# Fitting a nanobody to a YolD-like protein

An aspartate sits on a helix of the YolD-like family protein from Hymenobacteraceae, close to a glutamate, a lysine and an arginine. Beside this charged patch lie strands that mix hydrophobic and polar side chains. Together they form the site for a 126-residue nanobody.

The target sequence, which may be one domain of the protein: METSHLHPHLVDKEDIPQLKFAHEDVLTDKIEKVKRLHDLKWAAHLGNEYHGKVNILFQTETGDVKRVETTIWAYDQDFVTLKSGTVMPVRCIISIEHI

The starting nanobody: EVQLLESGGGLVQAGDSLRLSCAASGRTFSNYSFGWFRQAPGKEREFVAAISSSGGSTYYADSVKGRFTISRDNAKNTVYLQMNSLKPEDTAIYYCAAVRRFVRNLVYREQVYWYWGQGTQVTVSS

All structures here are computed, and the binding outcomes are predictions drawn from them, not measurements. Numbering runs sequentially along each chain, with no antibody scheme. Each variant is built from and compared with the baseline, the best design so far.

## CDR3 across the strands and helix

W114N is predicted to impair binding severely. In the starting nanobody, CDR3 residue Trp114 lies against the target's His7, Asn55, Leu57, Arg67 and Glu97. With asparagine there, the complex has no reliable modelled arrangement. A small polar amide probably cannot replace the broad, largely nonpolar ring, so the baseline stays.

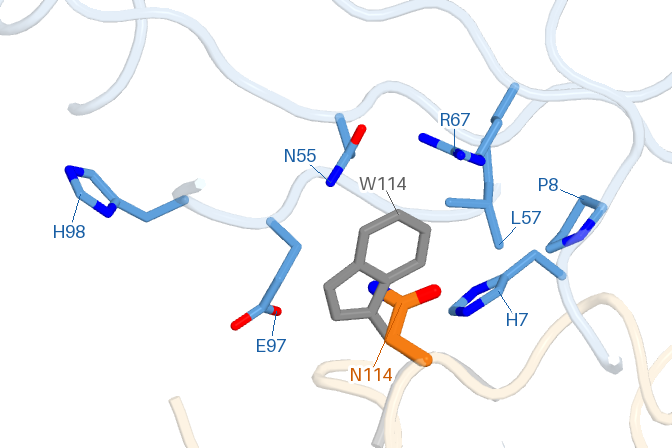
W114N near target His7, Asn55, Leu57, Arg67 and Glu97, with the old side chain gray, the new one orange and target residues blue. Each close-up shows one of several predicted models, with close polar atoms joined by dashes; the description keeps to bonds found in a majority of the models.

R100G/F102Y is predicted to be very damaging. Binder Arg100 normally forms a salt bridge with target Asp39 and touches Glu97, while the backbone of binder Phe102 hydrogen-bonds to target Glu32. The variant finds no convincing placement and is dropped. Glycine removes the charge and loosens the loop, a plausible cause, though the tyrosine may contribute.

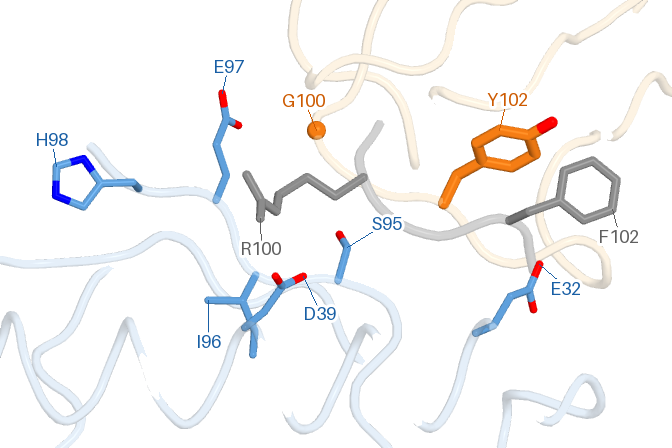
R100G/F102Y beside target Glu32, Asp39 and Glu97.

For R27N/L106I/V112T, the prediction is much weaker binding. In the baseline, Arg27 of CDR1 hydrogen-bonds to target His98. In CDR3, Leu106 rests on target Gln59 and Ile94, and Val112 on target Val65 and Ile94. The variant cannot be placed with confidence, and the loss cannot be assigned to any one substitution. None is kept.

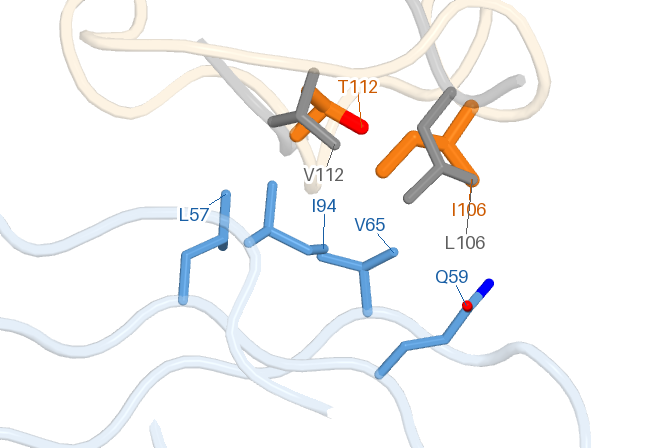
L106I and V112T among target Leu57, Gln59, Val65 and Ile94.

R100G/F102Y/V103A is also predicted to impair binding heavily. It repeats the earlier pair and shortens binder Val103, which touches target Leu27. Again no dependable complex emerges. The pair is damaging already, so this says little about alanine, and the starting design remains the baseline.

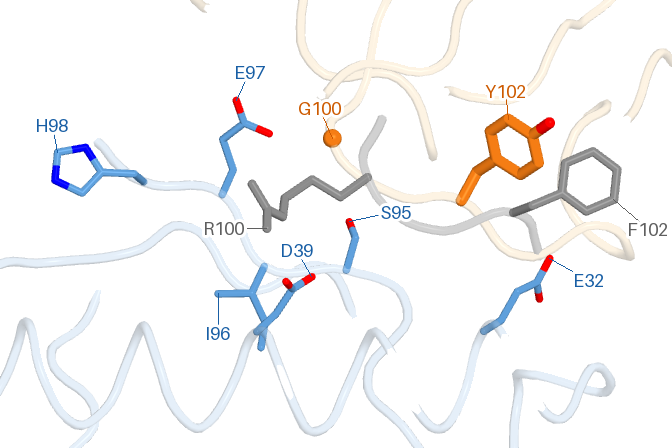
R100G and F102Y, from the variant that includes V103A, near target Glu32, Asp39 and Glu97.

## The helix face and the middle of CDR3

V99N/R101F/Q111E is predicted to improve binding. Binder Arg101 formed salt bridges with target Glu32 and Asp39, but also sat near the like charge of Lys35. Phenylalanine gives up those bridges and lies against target Leu27, Glu32, Lys35 and Arg36. A neutral ring may suit this mixed patch by covering the hydrocarbon stems of its side chains without repulsion.

Binder position 99 stays at the fringe, and Glu111 adds target His9 to the existing contact with Val65. The binder's Tyr32 and Tyr115 gain hydrogen bonds to target Glu97, while its Ser53 loses one to target Lys35. The three substitutions share the credit and enter the baseline together.

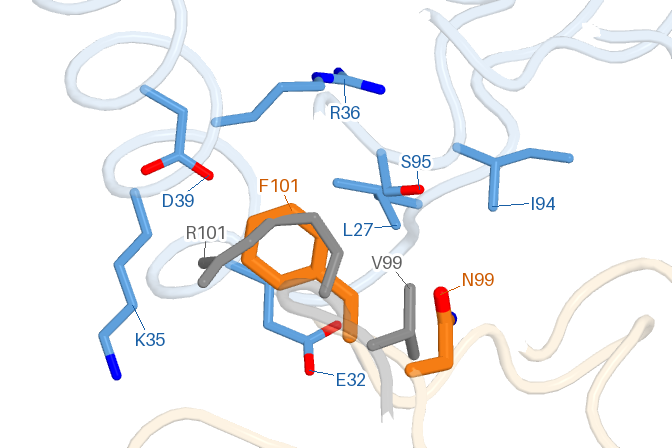
R101F and V99N with target Leu27, Glu32, Lys35, Arg36, Ile94 and Ser95.

R109T/E111W is predicted to be strongly damaging. Binder Arg109 donated a hydrogen bond to the backbone of target Gly63, whereas threonine makes no lasting contact. Tryptophan at 111 leaves target His9 and Val65 for Pro8. The whole nanobody shifts, and its Phe101 loses target Leu27 and Glu32. The bulky ring may force this movement, and the pair is discarded.

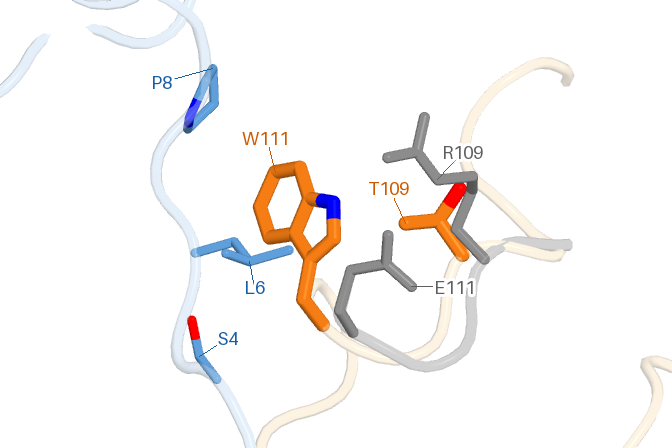
E111W/R109T near target Ser4, Leu6 and Pro8, with the old binder laid onto the new pose.

On its own, R100D is predicted to impair binding sharply. It puts a negative charge where the binder's arginine paired with target Asp39, and no trustworthy pose remains. The likely reason is that a short, repelled side chain replaces a long, attracted one. Arg100 stays.

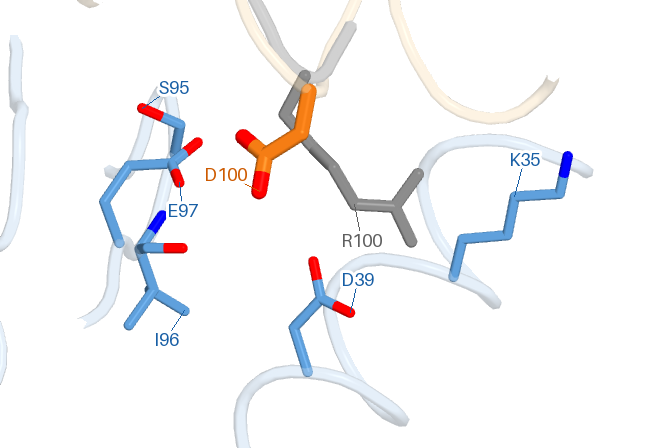
R100D near target Lys35, Asp39 and Glu97, with the variant laid onto the earlier design's pose.

## Around the target's strands

Y32A/W114N/Y115R is predicted to do serious damage to binding. It removes both binder tyrosines that hydrogen-bond to target Glu97, along with the tryptophan covering target Asn55, Arg67 and Glu97. The model settles on no clear complex, and the baseline holds. W114N was damaging alone, so it could explain the result without the other two.

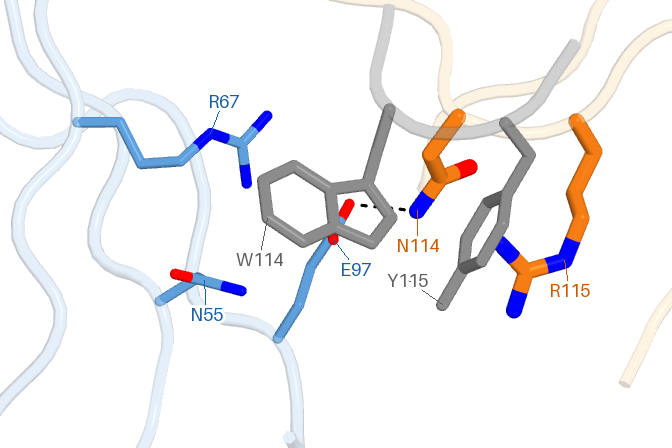
W114N and Y115R beside target Asn55, Arg67 and Glu97.

A steep loss of binding is predicted for V112T. Binder Val112 only grazes target Leu57, Val65 and Ile94 in this baseline, yet the threonine variant has no credible placement. The two side chains are similar in shape, which points to polarity: a hydroxyl probably fares poorly among these hydrophobic neighbours. Valine is retained.

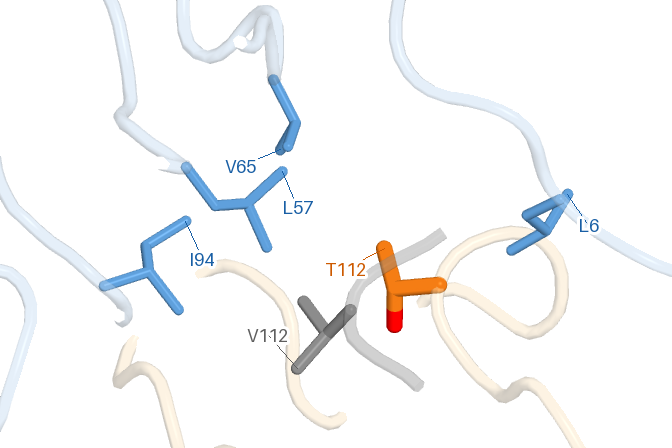
V112T among target Leu6, Leu57, Val65 and Ile94.

## The CDR3 flanks and the target's loops

Y108D/E111Q is predicted to be advantageous. Binder position 108 makes no sustained target contact as either residue. The restored Gln111 keeps target Val65 and exchanges His9 for Pro8. Nearby, binder Val112 packs against target Ile94 and binder Trp114 regains its backbone hydrogen bond to target His7, although binder Tyr32 lets go of Glu97. This end of CDR3 may be better seated, and both substitutions are carried forward.

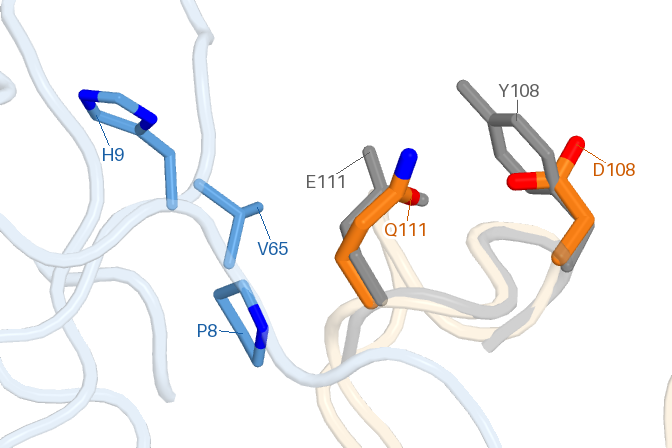
E111Q/Y108D with target Pro8, His9 and Val65.

N31Y/V103P is predicted to improve binding further. In CDR1, Asn31 brushed target Lys35, and tyrosine has no steady partner in this model. Binder Val103 packed against target Val26, while proline only skims Val26, Leu27 and Ile94. Binder Leu106 picks up target Val26, but Trp114 loses target His7 and Pro8. These contacts do not explain the gain, though proline might stiffen CDR3 in a useful shape. The pair joins the baseline.

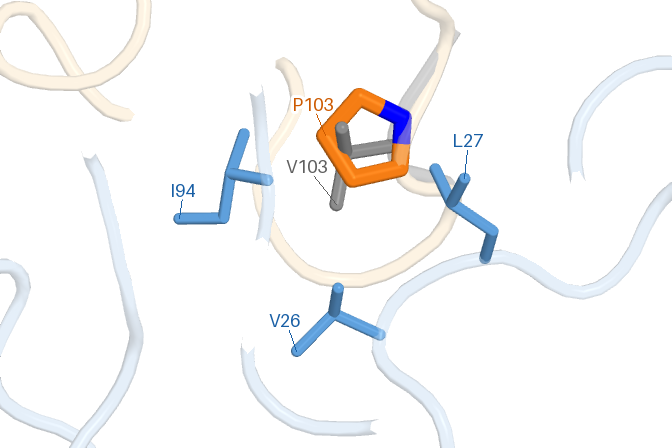
V103P near target Val26, Leu27 and Ile94.

With N99M, binding is predicted to improve. The binder's asparagine lightly touched target Ile94 and Ser95, and methionine has no persistent target contact. The gains lie elsewhere: binder Arg100 packs against target Ser95, and binder Arg104 hydrogen-bonds to the backbone of target Glu24 and Asp25. Binder Tyr115 loses its hydrogen bond to target Glu97. Methionine probably acts indirectly, by shaping the loop, and it is kept.

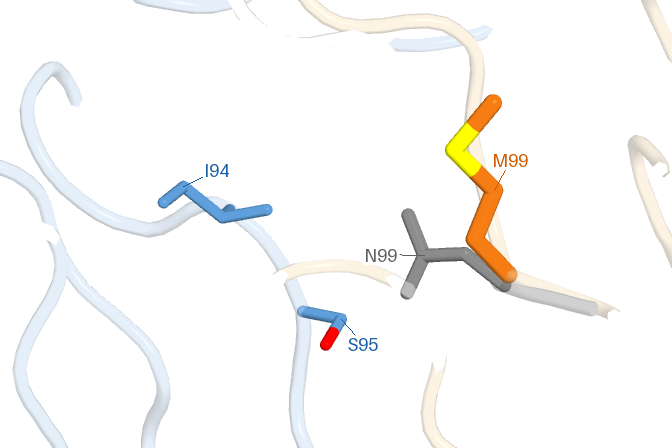
N99M beside target Ile94 and Ser95.

## The C-terminal side of CDR3

R109I/W114L is predicted to be tolerated, with little change in binding. Binder Ile109 gives up the hydrogen bond to target Gly63 and just reaches Val65. Binder Leu114 keeps only target Glu97 from the tryptophan's broad footprint, while binder Tyr115 recovers its hydrogen bond to that residue. Set against W114N, this suggests that hydrophobic character at 114 matters more than the ring itself, although the backgrounds differ. The baseline is unchanged.

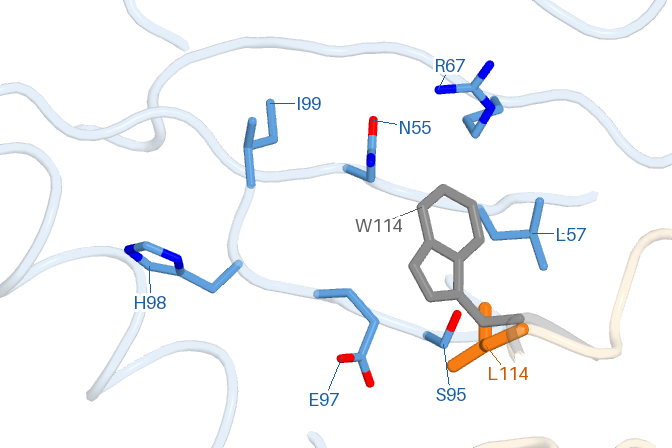
W114L near target Asn55, Leu57, Arg67 and Glu97.

R109L/Q111L is predicted to impair binding greatly and is set aside. Binder Leu109 has no stable contact, and Leu111 moves from target Pro8 and Val65 to Leu6. The losses spread to the binder's Arg104, Leu106 and Trp114, which give up contacts with target Glu24, Ile94 and His7, respectively. The bond to Gly63 proved dispensable in the previous variant, so position 111 is the likelier culprit, though it is not tested alone.

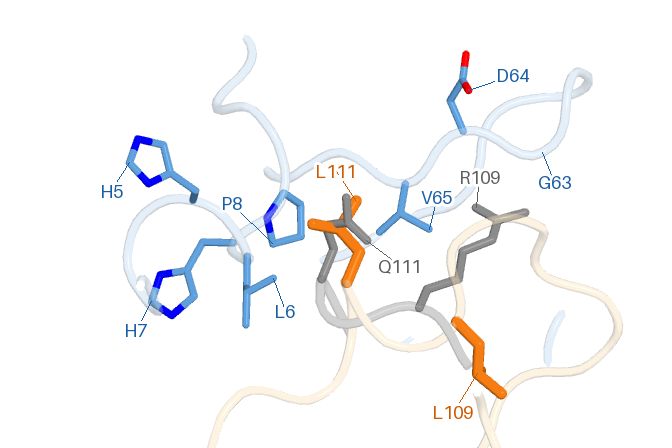
Q111L/R109L with target Leu6, Pro8, Gly63 and Val65.

Y115R is predicted to leave binding about the same. The binder's tyrosine made only glancing contact with target Glu97, and arginine forms a salt bridge with it. However, binder Gln111 loses target Pro8, and binder Trp114 trades target His7 for Ser95. The gains and losses may cancel, and tyrosine stays.

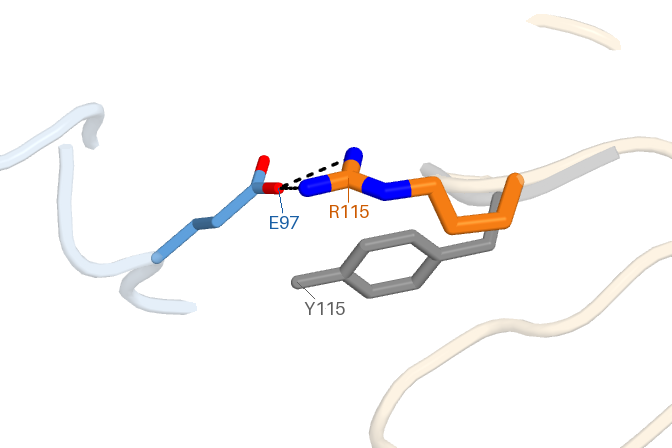
Y115R beside target Glu97.

R100H/Q111M is predicted to be highly damaging. The shorter, mostly neutral histidine loses the salt bridge to target Asp39 and only grazes it. Binder Met111 keeps target Val65 but not Pro8, and binder Trp114 slips off target His7. The lost bridge fits the other results at position 100, though methionine may add to the cost. Neither is adopted.

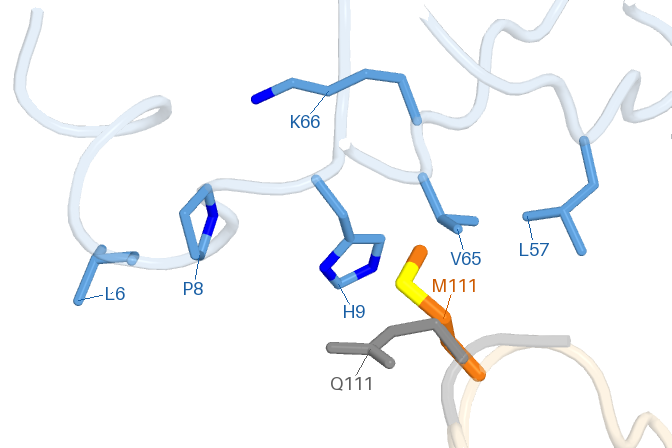
Q111M among target Leu6, Pro8, His9 and Val65.

## What the site asks of a binder

The best design is the baseline reached with N99M, which differs from the start by N31Y/V99M/R101F/V103P/Y108D. It is predicted to bind far better than the starting nanobody, with a confidently modelled interface.

Its sequence: EVQLLESGGGLVQAGDSLRLSCAASGRTFSYYSFGWFRQAPGKEREFVAAISSSGGSTYYADSVKGRFTISRDNAKNTVYLQMNSLKPEDTAIYYCAAMRFFPRNLVDREQVYWYWGQGTQVTVSS

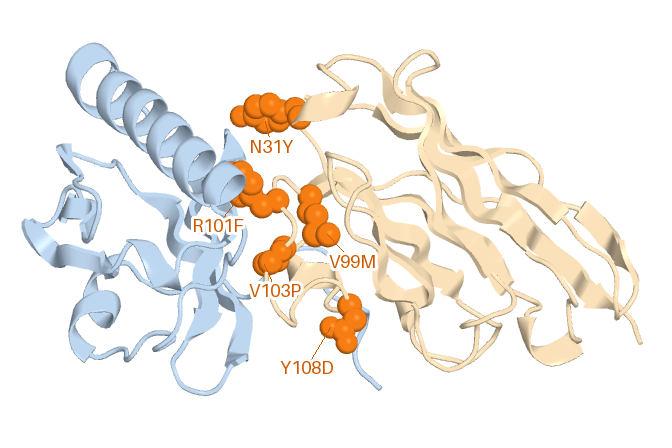
The final complex, with the target pale blue, the binder pale orange and side chains that differ from the start as orange spheres.

The predictions favor an interface carried by CDR3. At the helix, they favor a long, positive side chain at binder position 100 to pair with target Asp39, which also accepts a hydrogen bond from binder Tyr31 in the final model. Phenylalanine at 101 suits the mixed charges alongside, though it was only tested with other substitutions. Binder Arg104 holds the target loop around Glu24, apparently helped by methionine at 99.

On the strands, the favored designs have hydrophobic residues at 106 and 112 against target Ile94, a sizeable hydrophobic one at 114, and glutamine at 111 by target Pro8 and Val65. Positions 109 and 115 appear more forgiving.

The predictions argue against replacing Arg100, placing threonine at 112 or putting asparagine at 114. Hydrophobic replacements at 111 also deserve caution, since every variant carrying one is predicted to bind far worse.